A binder for this tetratricopeptide repeat protein from Bacillus faces a mixed surface. The site is largely helical, with leucine, valine and phenylalanine side chains lying among charged and polar groups. The problem is to cover the nonpolar surface without stripping those groups of water and leaving them unpaired.

Target sequence: MGLCYNNLEELDNAEKHFQISYEIHKDRKHIYESKAIFNLAYVKAKKNDLKTALELYQEGQKVAARHNNQDVTEKLKLVKGLYLSFDLQTLREVFKFFEEKNLYGDMEEYAVAVADFLTNKEDRHDAVDFIKWQLKHANKFKGGNI

Starting minibinder, 68 residues: SVTAREFATAFATILLTGDADGPNENDISPEEFDRIIARVRERFAGRGIDEAYIERMRRFAEARREAQ

A model of the two together, with the target as the first chain:
Amino acid sequence: MGLCYNNLEELDNAEKHFQISYEIHKDRKHIYESKAIFNLAYVKAKKNDLKTALELYQEGQKVAARHNNQDVTEKLKLVKGLYLSFDLQTLREVFKFFEEKNLYGDMEEYAVAVADFLTNKEDRHDAVDFIKWQLKHANKFKGGNI
Amino acid sequence: SVTAREFATAFATILLTGDADGPNENDISPEEFDRIIARVRERFAGRGIDEAYIERMRRFAEARREAQ
């Protein structure tokens, strides 16, 4: 199965397209700007570009709030809860929102993302260090604006 | 038999769409873990699940609780 390696090339292509989309929508101040920010933030986070993902998350939350776009606000919390802080409480809140809005396609798609994270977790004897890292970095990301 | 991905996807779906157990929503309690596994076994009734998948996920949940 070439899913993981082919996903890297697919991620690079997705990043290129989302970067272009982000710049177009930002320049035009289009109503789809917050969705474009989410798409790029998500790809950056999957590629472990966490600094850029965090910056895009913060920008995206501001723009989504300005546009009153709750769907994107909740999707951005996936970036935070899955890649920035691994915060199960945040992920549960997002999935409850998806369920309440009957967004079952989103639930299915992002359950796969959680499953990929769980199946790719590093060495078991380093699990305690990974959890400590999450808690340490959660303070960085839990500031009121994450 | 059930693949690792199928198992993990079912686990994640049940974990994230189910009712949280107790006040600490950032943990997976032993009781919640066992209920999730029972639900996963029901979903895949008639297909084999490698017990190693369950134990790997159990150790993850345990490590998370111990670090908190």

Nothing here is measured in a laboratory; the structures and the effects of edits are all computed.

## Candidate 1

Binder Leu15 goes to Ile and Arg56 to Leu. Leu15, in helix 1, makes a backbone hydrogen bond to target Arg92, while Arg56, in helix 3, grazes target Thr119 and Lys121. The prediction is severely impaired binding. No reliable pose emerges, so contacts cannot tell us which edit is responsible.

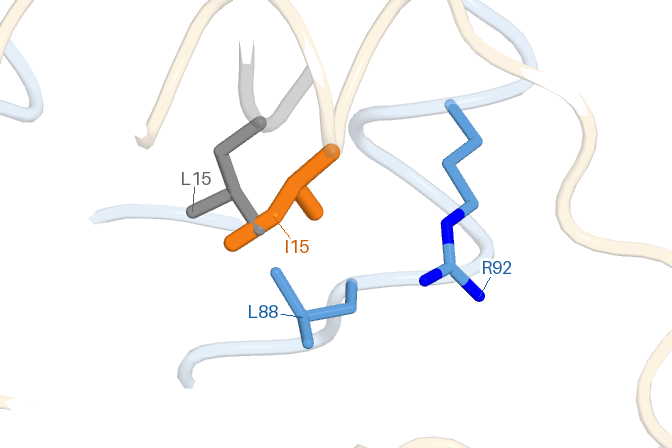
Leu15 to Ile beside target Leu88 and Arg92, with the old side chain gray, the new one orange and target residues blue. Dashes in these pictures mark polar contacts in a single prediction; the text counts only contacts that most of the models share.

## Candidate 2

Binder Leu15, with its backbone bond to target Arg92, goes to Phe. With this edit in place, the binder is predicted to underperform the working design. The ring lies against target Leu88 and Arg92, but binder Glu25 loses its bond to Arg92 and binder Ile28 leaves Leu88. The larger side chain may displace the binder's loop.

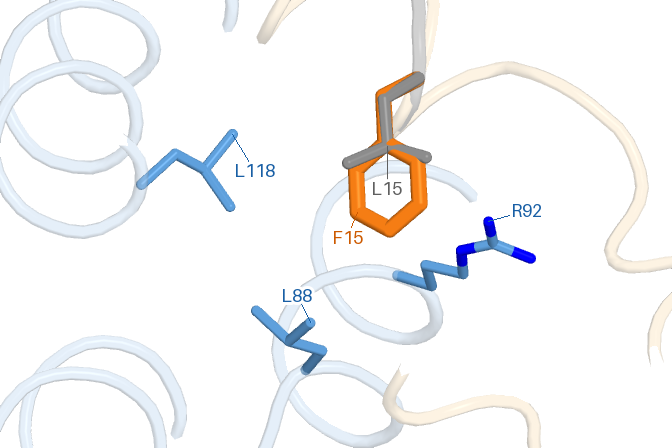
Leu15 to Phe, with target Leu88, Arg92 and Leu118.

## Candidate 3

Binder Leu16 and Glu25 both go to Phe. Leu16 nestles among target Leu91, Arg92, Phe95 and Val114, and Glu25, in the loop, meets target Gln89 and Arg92. This variant is expected to bind less strongly. Its placement is uncertain, leaving the cause unresolved.

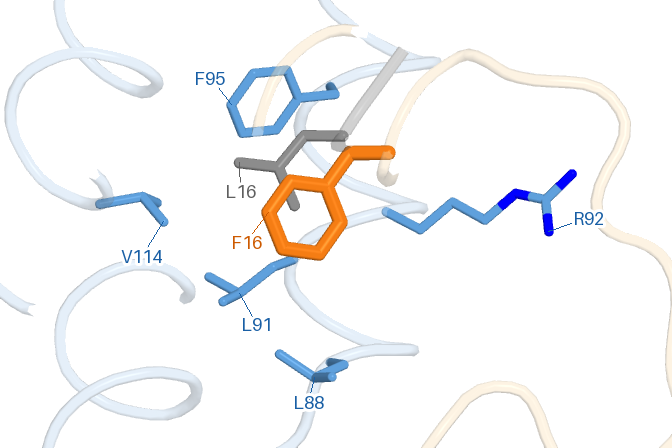
Leu16 to Phe, with target Leu91, Arg92, Phe95 and Val114.

## Candidate 4

Binder Asp27, a loop residue that only brushes target Arg92, goes to Val. The calculation returns improved binding, and Val27 joins the working design. Its backbone hydrogen-bonds to Arg92, and binder Ala12 and Leu15 gain packing against target Ala115 and Leu88, although binder Arg64 loses contacts. Removing the carboxylate plausibly lets the loop settle beside the nonpolar Leu88.

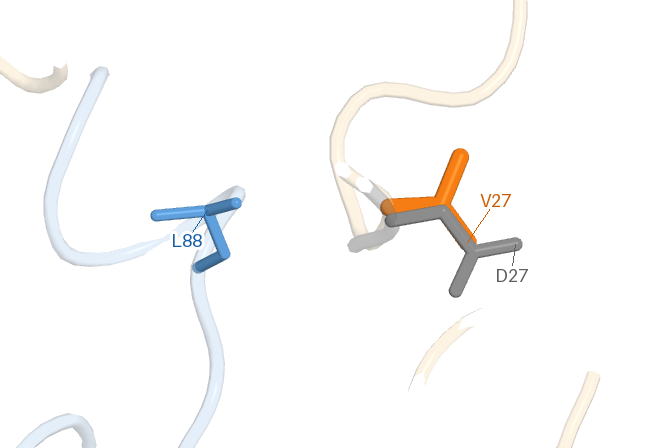
Asp27 to Val, with target Leu88.

## Candidate 5

Binder Leu16, surrounded by target Leu91, Arg92, Phe95 and Val114, goes to Arg. Carrying this edit, the binder falls far behind the working design in the prediction. It has no dependable pose, probably because a positive charge is costly to bury among hydrophobic groups and beside another arginine.

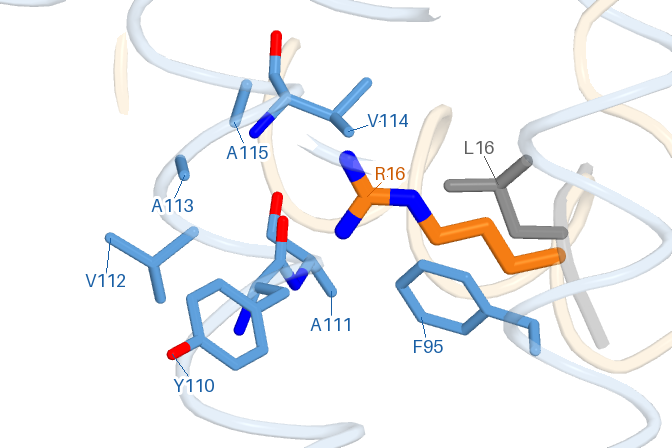
Leu16 to Arg, laid onto the working design's pose, with target Phe95, Ala111 and Val114.

## Candidate 6

Binder Thr9, in helix 1 and in faint contact with target Val112 and Ala115, goes to Ser. The variant is expected to bind about as strongly, and Thr9 stays. Serine skims the same residues and target Ala111, suggesting that threonine's methyl group contributes little.

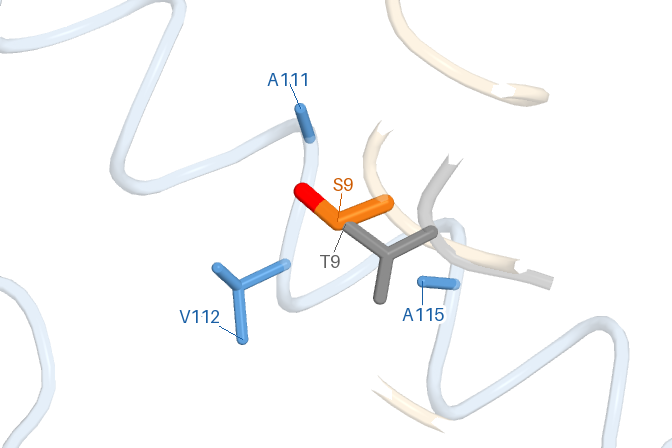
Thr9 to Ser, with target Ala111, Val112 and Ala115.

## Candidate 7

Binder Ala4 goes to Pro and Val27 to Glu. Ala4, early in helix 1, scarcely reaches target Thr119; Val27 has its backbone bond to target Arg92. Modelling indicates impaired binding. Pro4 remains peripheral, and Glu27 loses the bond. An acid may suit position 27 poorly, as Asp27 also suggests, but proline could be disturbing the helix too.

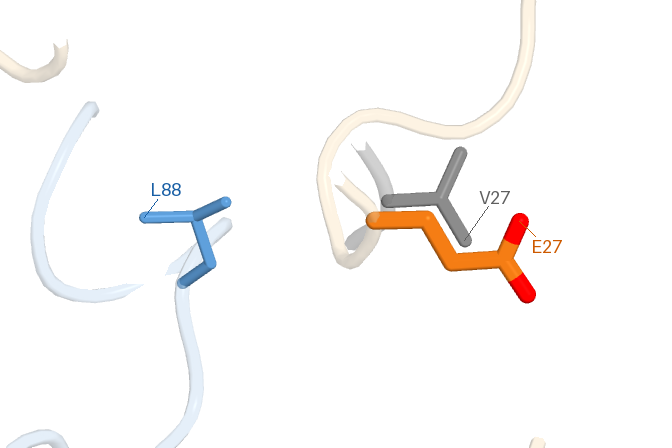
Val27 to Glu, with target Leu88.

## Candidate 8

Binder Ala4, at the fringe of target Thr119, goes to Leu, and Glu25 goes to Pro. Glu25 rests on target Gln89, bonds through its backbone to Arg92 and lies near the target's like-charged Glu93. With both edits, the binder is predicted to outperform the working design, and both are carried forward. Leu4 packs against Thr119, while Pro25 keeps the Gln89 and Arg92 contacts without the charge. Added packing, relieved repulsion and a stiffer loop could each contribute; their shares cannot be separated.

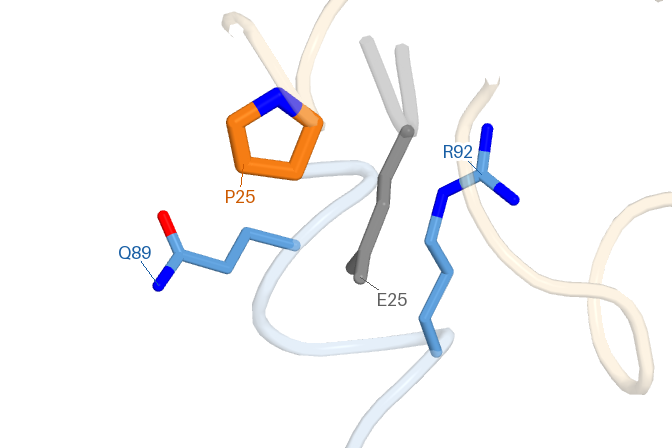
Glu25 to Pro, with target Gln89 and Arg92.

## Candidate 9

Binder Arg56 goes to Thr. In the working design, this arginine now leans on target Thr119 and hydrogen-bonds to its backbone. The variant's predicted binding is about as strong, and Arg56 is retained. Thr56 makes no consistent target contact, so the arginine's bond may be worth little more than the bonds to water it replaces.

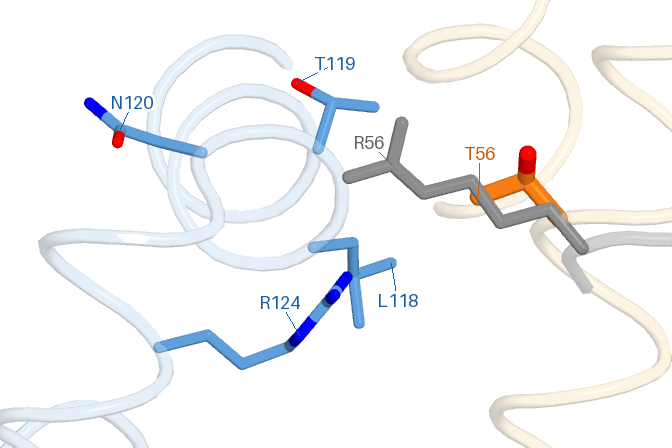
Arg56 to Thr, with target Leu118, Thr119, Asn120 and Arg124.

## Candidate 10

Binder Leu16 goes to Ser and Asp19 to Pro. Leu16 occupies the patch around target Phe95, and Asp19, in the loop, forms a salt bridge with target Lys96. The computed result is greatly impaired binding. Ser16 keeps only Phe95 of the leucine's partners, and Pro19 merely brushes target Arg92. Lost hydrophobic packing and the lost ion pair may both matter.

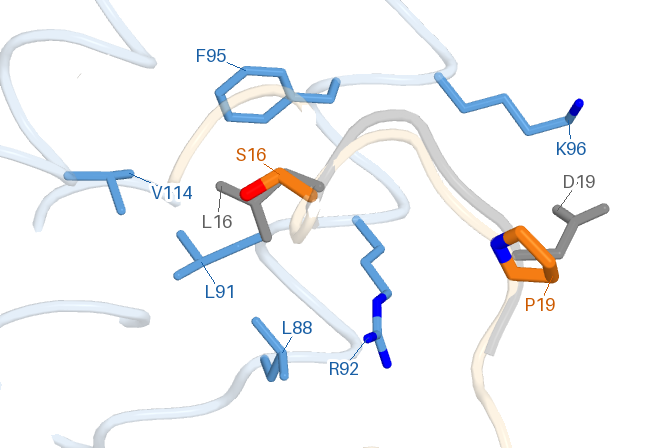
Leu16 to Ser and Asp19 to Pro, with target Leu91, Arg92, Phe95, Lys96 and Val114.

## Candidate 11

Binder Ile28, a loop residue seated on target Leu88, goes to Pro. With proline here, the modelled binder trails the working design. Pro28 hardly reaches Leu88, and binder Leu16, Gly18 and Pro25 lose contacts with target Arg92. The short, constrained ring probably both gives up packing and reshapes the loop.

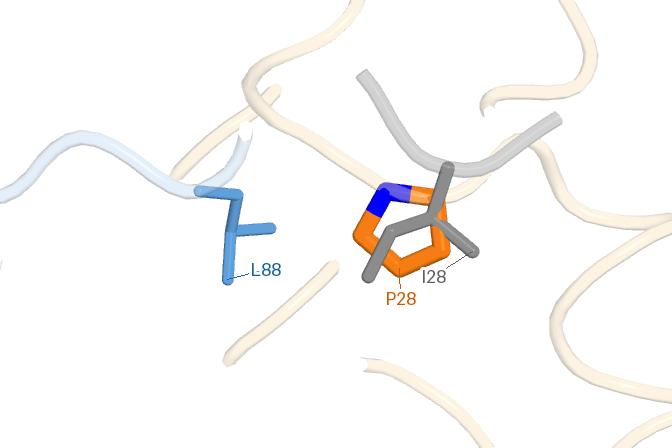
Ile28 to Pro, with target Leu88.

## Candidate 12

Binder Thr13, in helix 1 and just within reach of target Ala111, goes to Asn. The variant is predicted to bind less strongly. Asn13 touches Ala111 just as lightly, so the contacts do not explain the decline.

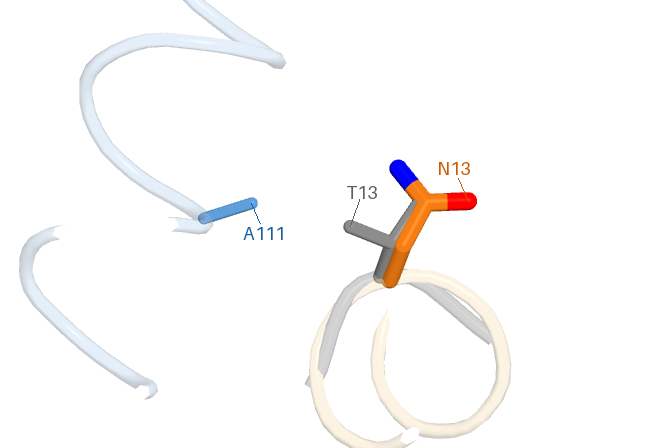
Thr13 to Asn, with target Ala111.

## Candidate 13

Binder Ala20, a loop residue now only grazing target Arg92, goes to Gly. The prediction is essentially unaltered binding, and Ala20 stays. Glycine keeps that glancing contact, so the methyl group appears dispensable.

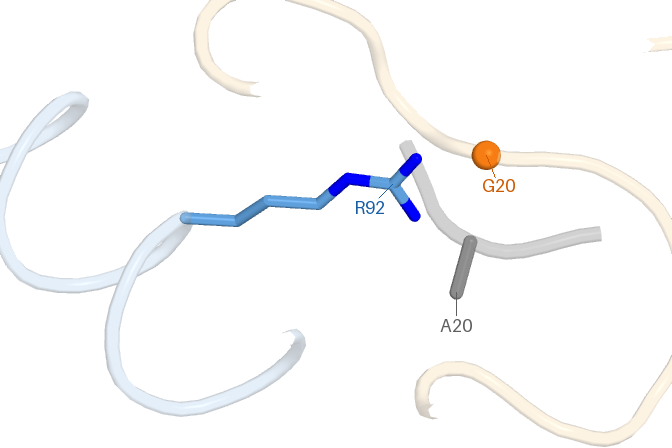
Ala20 to Gly, with target Arg92.

## Candidate 14

Binder Arg64, in helix 3 against target Phe86, goes to Leu. With Leu64 in place, the binder surpasses the working design in the calculation and replaces it. Leucine keeps the Phe86 contact, binder Ala67 gains one with target Leu135, and the loop's hydrogen bonds rearrange. An uncharged side chain likely suits this aromatic neighbor better.

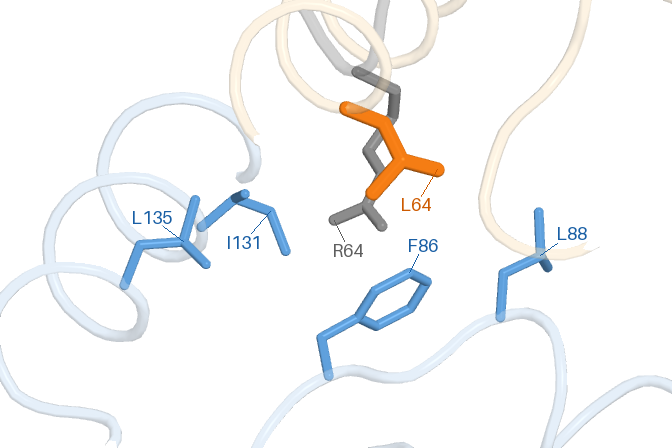
Arg64 to Leu, with target Phe86, Leu88, Ile131 and Leu135.

## Candidate 15

Binder Ala8 goes to Ile and Leu15 to Tyr. Ala8 faces target Ala115, while Leu15 rests on target Leu88 and bonds to Arg92. The variant is expected to bind far less strongly. Yet Ile8 reaches target Leu118 and Thr119 as well, and Tyr15 adds packing and a hydrogen bond to Arg92. Meanwhile, binder Ala20, Pro25 and Val27 lose their hold on that arginine. Extra bulk at either position may buy local contacts at the loop's expense.

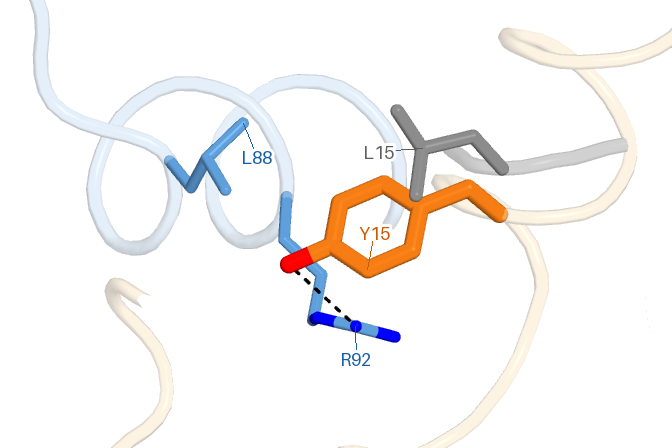
Leu15 to Tyr, with target Leu88 and Arg92.

## Candidate 16

Binder Ala12 goes to Glu and Ile28 to Arg. The old residues sit against target Val114 and Leu88, respectively. Modelling gives sharply impaired binding, with no trustworthy pose. Each edit brings a charge to a nonpolar contact, so either could be responsible.

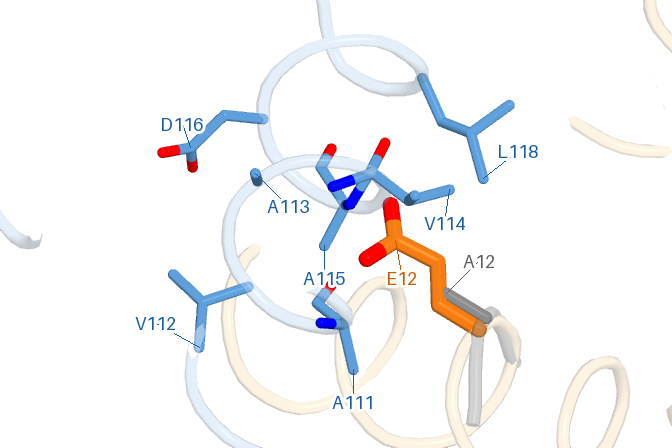
Ala12 to Glu, laid onto the working design's pose, with target Ala111, Val114, Ala115 and Leu118.

## The resulting design

Candidate 14 ranks highest, with predicted binding far better than the starting design's. It carries Ala4 to Leu, Glu25 to Pro, Asp27 to Val and Arg64 to Leu.

Final sequence: SVTLREFATAFATILLTGDADGPNPNVISPEEFDRIIARVRERFAGRGIDEAYIERMRRFAEALREAQ

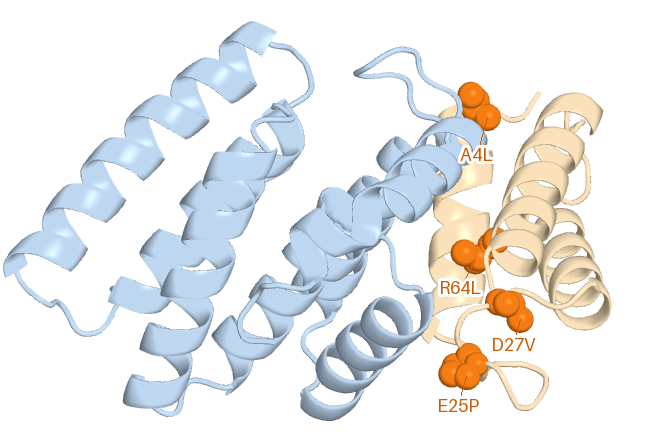
The final complex, with the target pale blue, the binder pale orange and side chains that differ from the start as orange spheres.

The predictions favor a closely fitted nonpolar face on binder helix 1: Leu16 against target Leu91, Phe95 and Val114, and Leu15 against target Leu88. Alanines at binder positions 8 and 12 meet target Ala115 and Val114, and binder Leu4 covers target Thr119, although these three positions are varied only in paired edits.

In the binder's loop, they favor backbone hydrogen bonds to target Arg92, nonacidic residues such as Pro25 and Val27, and a hydrophobic Ile28 against target Leu88. Binder Glu32 supplies the arginine's counter-charge. On helix 3, leucine is preferred to arginine at position 64, beside target Phe86; binder Met57 and Phe60, never varied, extend the packing to target Leu118.

Binder positions 9, 20 and 56 tolerate the smaller residues tried singly, whereas Thr13 is preferred to Asn. The predictions argue against charge or small polar groups at the hydrophobic contacts, aromatic bulk at position 15 and proline at position 28, and against adding contacts that cost the loop its grip on target Arg92.